The target is a bacterial 3'-5' exonuclease.

Target sequence: MSELQEMLNVIRSGEFLILDTETTGLERGEVVQISIIDSAGTPLINTLVKPVEEIPPSTTRIHGITNGMVASAPRFVDFVDNLRQTIGGKQVIVYNAVYDRKMLHQSAEAAGIEKTDWRALSRWWCAMEGFAEVYGDYNSMRRSYRWQKLSTAAQYYHLPVVDAHSALGDCLTTLAICKRMAGI

Starting binder sequence: NNEEDDREERELRALLEELRRELEIYIYILKNGSPDPDSTKFDIAMIMFLEQDIREARAKLREVEERKAQ

All structures and binding outcomes here are computed predictions, not measurements.

## Mutant 1

Problem: For target binding, is F42S a predicted upgrade or downgrade?

Solution: A downgrade. Phe42, in the binder's second helix, nestles against the target's Met128, Trp147, Gln148 and Lys149. With serine, no reliable complex emerges, probably because so small a side chain leaves this pocket empty.

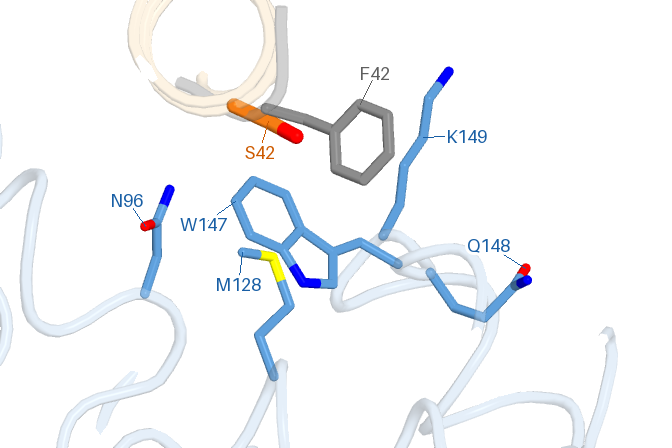
F42S overlaid on the parent's pose near Met128 and Trp147, with the old side chain gray, the new orange and target residues blue. Dashes in these pictures mark polar contacts in a single prediction; the description keeps to bonds found in a majority of the models.

## Mutant 2

Problem: Does F49H make the binder less effective at binding, as modelled?

Solution: No, more effective. Phe49, in the second helix, touches the target's Val98 and Trp147. Histidine keeps Trp147 and trades Val98 for a hydrogen bond to Arg142, suggesting that a polar ring suits this spot. This becomes the parent sequence, on which further edits are made.

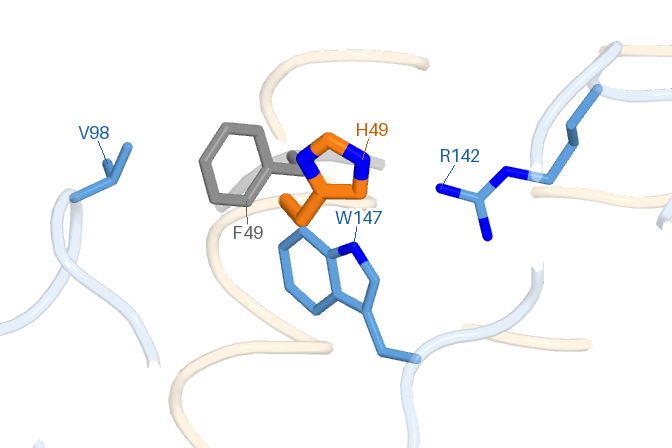
F49H with target Val98, Arg142 and Trp147.

## Mutant 3

Problem: Would E18V/D38Q/F42Q change predicted binding relative to the parent sequence?

Solution: Yes, it is far weaker. The binder's Glu18 and Asp38 only graze the target's Met141 and Ser151, respectively, while Phe42 fills its pocket. The mutant has no dependable placement. Losing the ring is a plausible cause, though no edit is isolated.

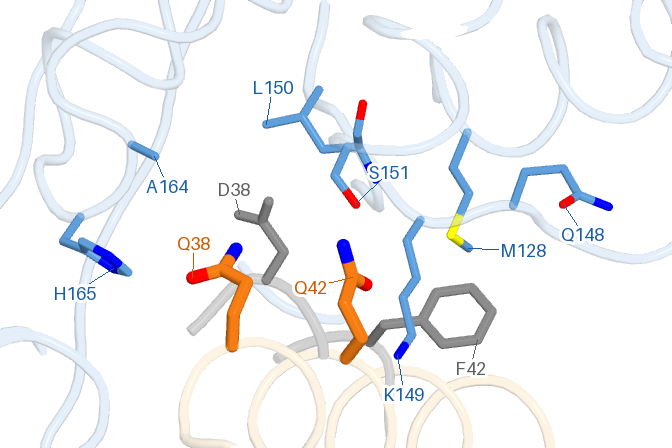
F42Q and D38Q with target Met128, Lys149 and Ser151.

## Mutant 4

Problem: Assess whether F42Y is likely to gain or lose affinity.

Solution: Likely to lose affinity. Tyrosine only adds a hydroxyl to the binder's ring, yet the complex becomes uncertain. The pocket by the target's Met128 and Trp147 may not accommodate the extra length or polarity.

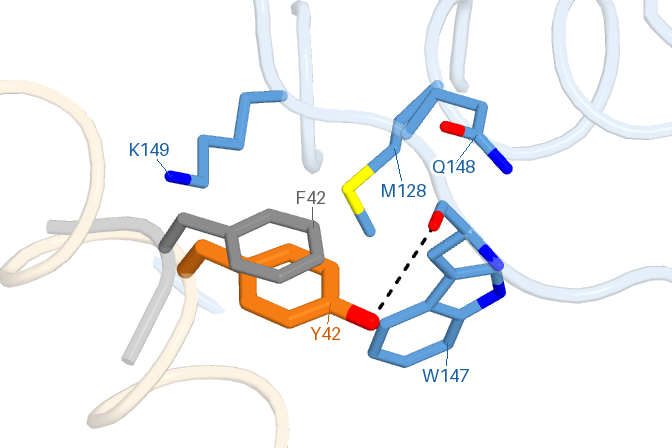
F42Y with target Met128, Trp147, Gln148 and Lys149.

## Mutant 5

Problem: Is the binder predicted to bind better with I44Y?

Solution: No, about the same. Ile44, in the second helix, rests against the target's Leu26 and Tyr99. Tyrosine keeps both and reaches Gly25, so there seems to be room but no reward for bulk. Isoleucine stays.

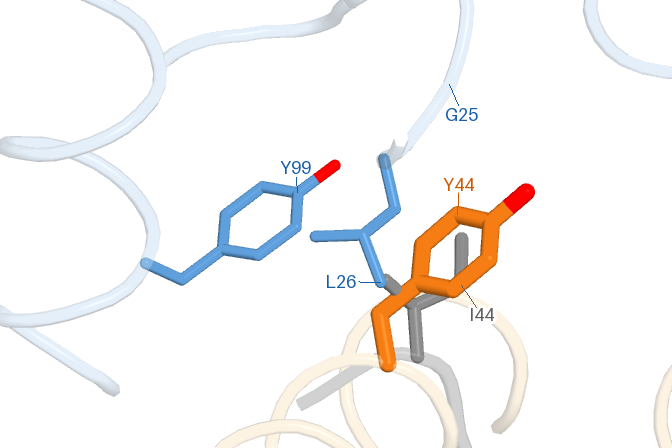
I44Y with target Gly25, Leu26 and Tyr99.

## Mutant 6

Problem: Is L15I/E22M/F42W a predicted upgrade or downgrade?

Solution: A large downgrade, with no trustworthy pose. In the binder's first helix, Leu15 touches the target's Met141 and Glu22 forms a salt bridge with Arg142. Methionine cannot make that bridge, and tryptophan may crowd the Phe42 pocket; the effects cannot be separated.

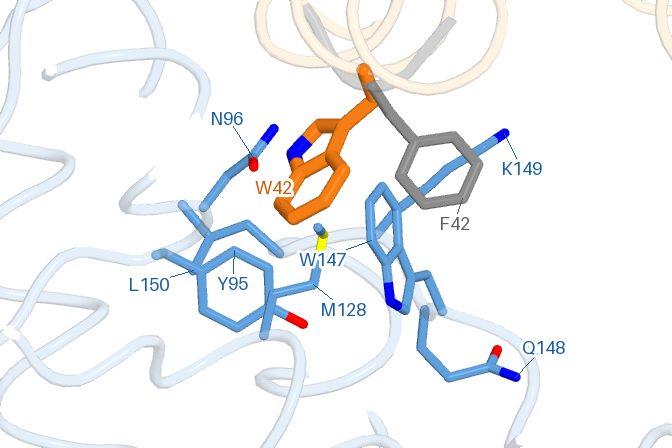
F42W overlaid on the parent's pose near target Met128 and Trp147.

## Mutant 7

Problem: Does T40H/D43S make modelled binding less effective?

Solution: No, more effective. In the second helix, His40 meets the target's Ile62 as threonine did, and neither residue at 43 holds a steady contact. Nearby, binder Asp38 gains contact with target Lys149, and binder Lys41 a salt bridge to target Asp170. The helix may seat better, though neither edit can be credited alone. Both enter the parent sequence.

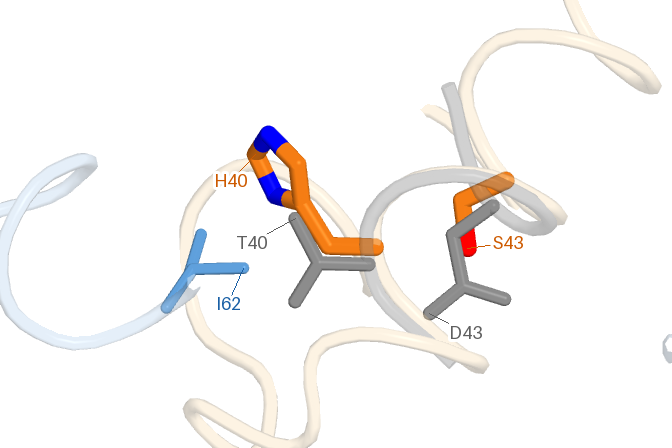
T40H and D43S with target Ile62.

## Mutant 8

Problem: Would D36F change predicted binding?

Solution: Yes, it weakens. Asp36, in the binder loop before the second helix, brushes the target's Lys149; phenylalanine finds no lasting partner. So light a contact explains little, but an acid may suit the nearby positive charge.

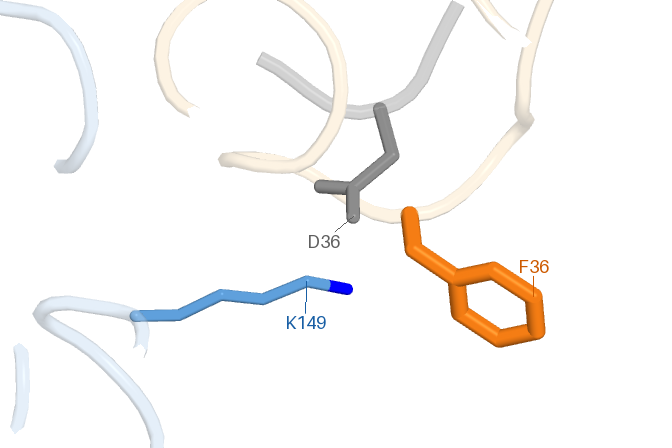
D36F with target Lys149.

## Mutant 9

Problem: Assess whether K41T is likely to gain or lose affinity.

Solution: Likely to lose affinity. The binder's Lys41 forms salt bridges with the target's Asp20, Glu22 and Asp170 and hydrogen-bonds to the Thr21 backbone. Threonine merely skims Tyr99, apparently lacking the reach and charge this acidic cluster needs.

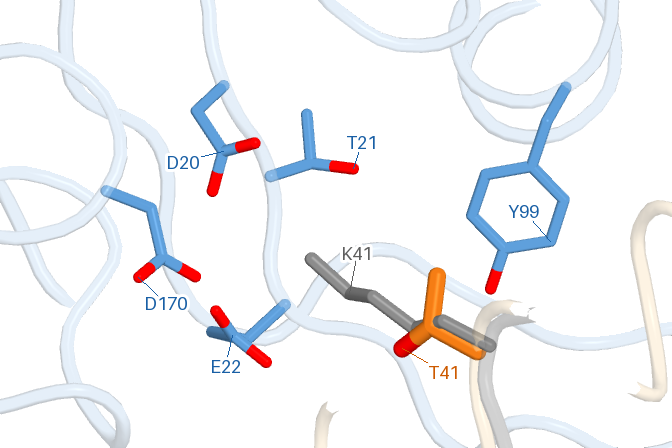
K41T with target Asp20, Thr21, Glu22, Tyr99 and Asp170.

## Mutant 10

Problem: Is binding predicted to be better with S39W/M48E?

Solution: No, far worse, with no credible complex. In the second helix, Ser39 hydrogen-bonds to the target's Lys149, and Met48 lies against Val98, Tyr99 and Lys102. Bulk replacing a small polar group could hurt, as could charge on a largely hydrophobic patch.

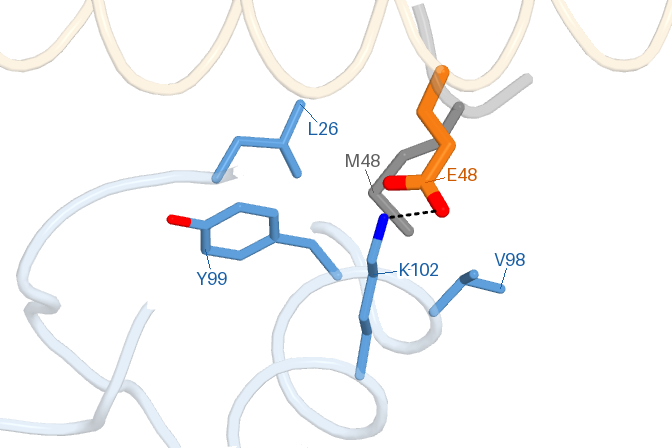
M48E with target Leu26, Val98, Tyr99 and Lys102.

## Mutant 11

Problem: Is L15N/E22Y/D38E a predicted upgrade or downgrade?

Solution: A large downgrade, and the pose is unresolved. The binder's Leu15 touches target Met141 and Arg142, and its Glu22 pairs with Arg142. Its Asp38 hydrogen-bonds to the target's Ser151 side chain and the Leu150 and Ser151 backbone. Glutamate may be too long there, but the first-helix edits could equally be responsible.

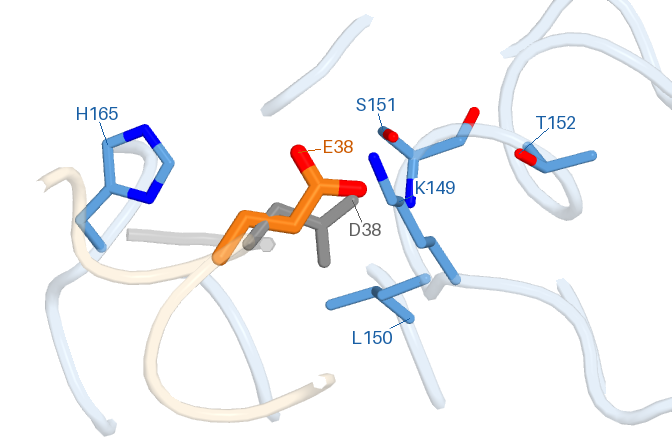
D38E overlaid on the parent's pose near target Leu150 and Ser151.

## Mutant 12

Problem: Does L19S make modelled binding less effective?

Solution: No, more effective. Leu19, in the first helix, leans against the target's Arg142, whereas serine hydrogen-bonds to it. A polar partner probably suits the charged arginine better. Ser19 joins the parent sequence.

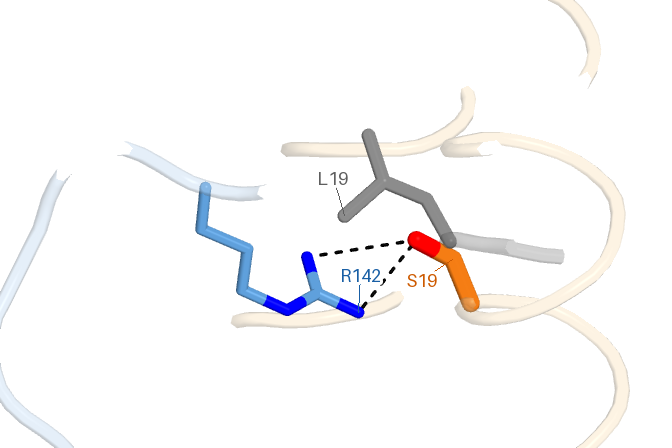
L19S with target Arg142.

## Mutant 13

Problem: Would F42W alone change predicted binding?

Solution: Yes, it weakens. Tryptophan retains the target's Trp147, Gln148 and Lys149 but loses Met128. Binder Asp38 loses its backbone hydrogen bonds and binder Pro37 leaves target Ile62. New contacts, including binder Asp36 with target Lys149, do not compensate. The larger ring seems to displace the helix.

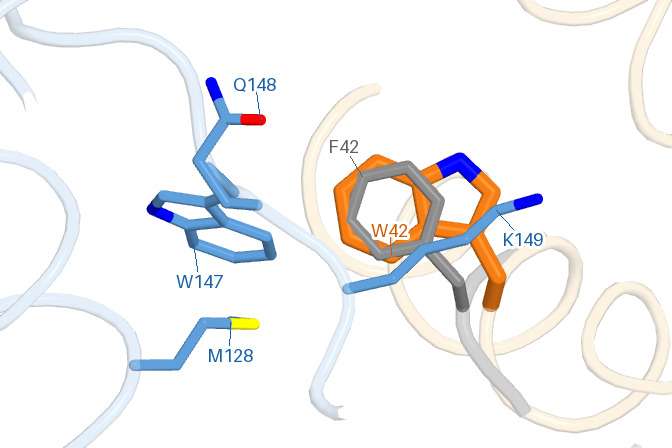
F42W with target Met128, Trp147, Gln148 and Lys149.

## Mutant 14

Problem: Assess whether H49Y is likely to gain or lose affinity.

Solution: Likely neither; affinity probably holds. The binder's His49 now touches only the target's Trp147, so its earlier hydrogen bond has not persisted. Tyrosine contacts both Trp147 and Arg142. Either ring with a polar group seems acceptable, and histidine stays.

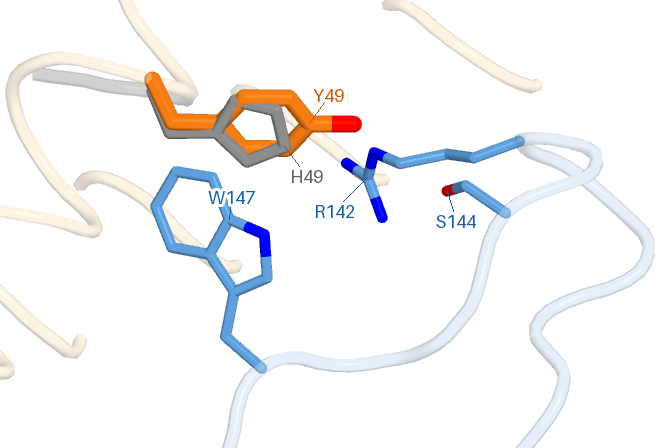
H49Y with target Arg142, Ser144 and Trp147.

## Mutant 15

Problem: Is binding predicted to be better with E11L?

Solution: No, about the same. Glu11, in the first helix, forms a salt bridge with the target's Arg143, while leucine makes no stable contact. The bridge evidently contributes little, perhaps because water competes for it. Glu11 is kept.

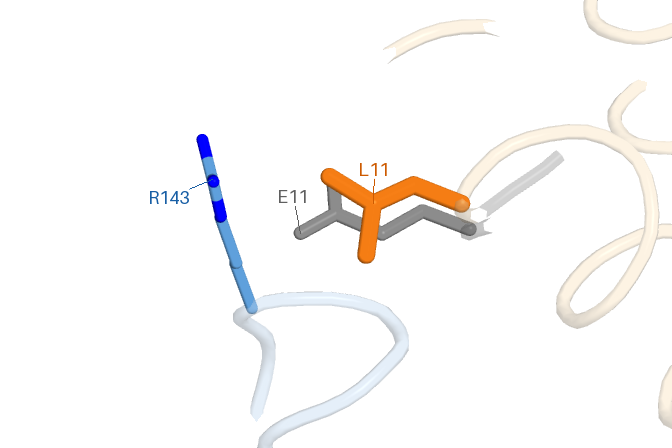
E11L with target Arg143.

## Mutant 16

Problem: Is F42L a predicted upgrade or downgrade?

Solution: A downgrade. Leucine still reaches the target's Trp147 and Lys149 but misses Met128 and Gln148. Hydrophobicity alone seems insufficient without phenylalanine's size and flat shape.

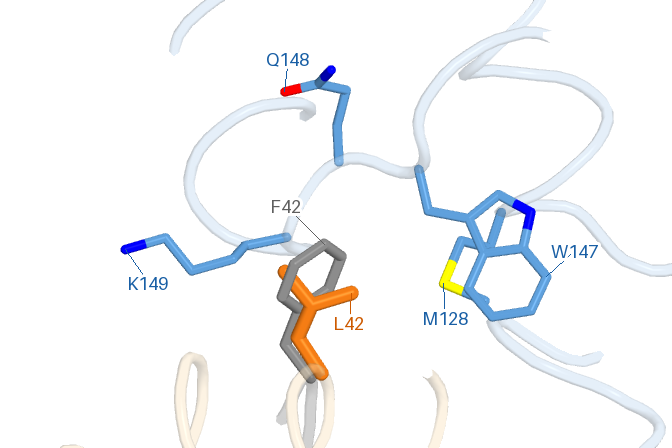
F42L with target Met128, Trp147, Gln148 and Lys149.

## Mutant 17

Problem: Does S19D/D38S/M48E make modelled binding less effective?

Solution: Yes, less effective. Binder Asp19 turns the hydrogen bond with target Arg142 into a salt bridge. Binder Ser38 keeps only a hydrogen bond to target Ser151. Binder Glu48 pairs with target Lys102 but abandons Leu26, Val98 and Tyr99, while binder Lys41 loses target Glu22 and Asp170. The new salt bridges may not repay the lost packing, though no single edit can be blamed.

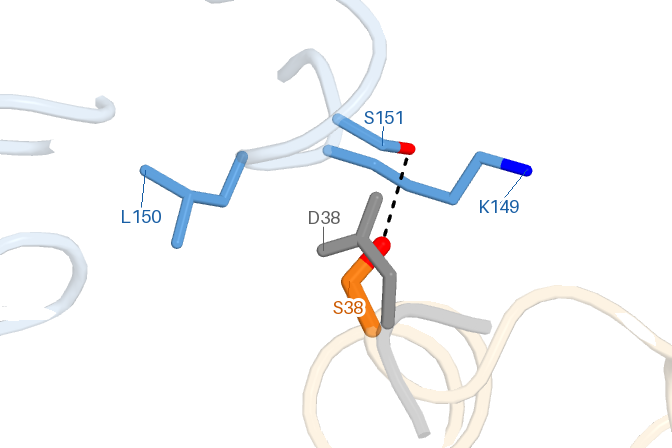
D38S with target Lys149, Leu150 and Ser151.

## Mutant 18

Problem: Would D38S/A45V/D53V change predicted binding?

Solution: Yes, it strengthens, and all three edits are kept. In the second helix, Ala45 touches only the target's Trp147, while valine also reaches Asn96, Tyr99 and Met128. Binder Val53 gives up a salt bridge to target Arg142, hardly contacting it.

As in the previous mutant, binder Ser38 loses the backbone bonds but holds target Ser151, binder Asp36 engages target Lys149 and Ser151, and binder Lys41 trades target Glu22 and Asp170 for Tyr99. These shared shifts cannot explain the opposite outcomes. Fuller packing by Val45 might, but it is not tested alone.

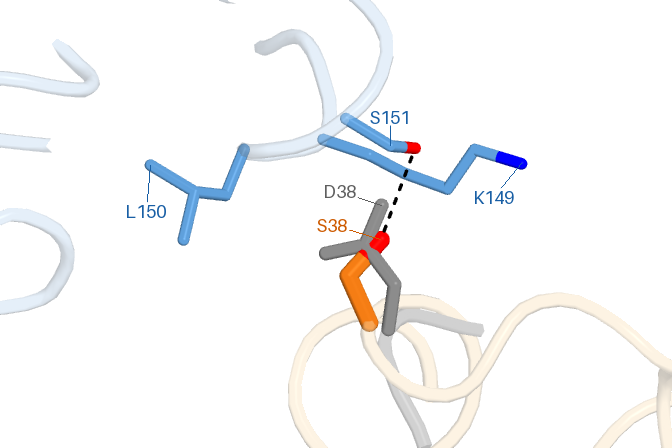
D38S with target Lys149, Leu150 and Ser151.

## What the target wants

The best design is mutant 18, carrying L19S/D38S/T40H/D43S/A45V/F49H/D53V. It has a confidently modelled interface and is predicted to bind far better than the start.

Final binder sequence: NNEEDDREERELRALLEESRRELEIYIYILKNGSPDPSSHKFSIVMIMHLEQVIREARAKLREVEERKAQ

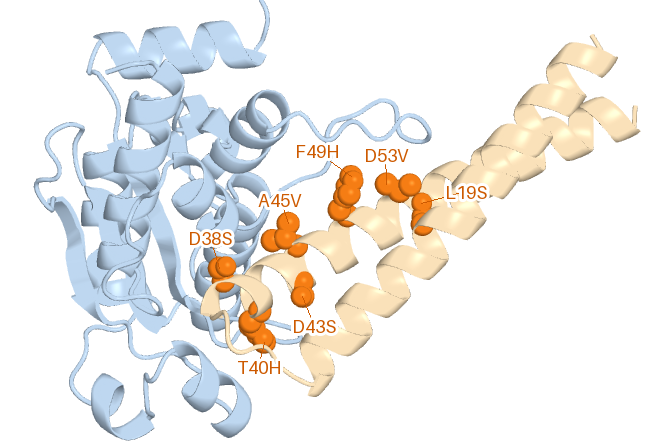
The final complex, with the target pale blue, the binder pale orange and side chains changed from the start as orange spheres.

The predictions favor an interface centered on the binder's second helix. Keep phenylalanine at 42, against the target's Met128 and Trp147, and lysine at 41, which finally pairs with the target's Asp20 and Asp100. Hydrophobic side chains at 44, 45, 46 and 48 cover the target surface around Tyr99 and Trp147, and histidine or tyrosine suits 49.

Around this core, the predictions favor short polar binder residues at 36, 38 and 39, facing the target's Lys149 and Ser151. In the first helix, serine at 19 and glutamate at 22 engage the target's Arg142, while leucine at 15 covers its Met141.

Avoid replacing binder Phe42, since smaller, larger and more polar substitutes all lower predicted binding. Avoid threonine at 41 and phenylalanine at 36 too. Glutamate at 48 and the loss of binder Glu22 are also suspect, though they appear only alongside other edits.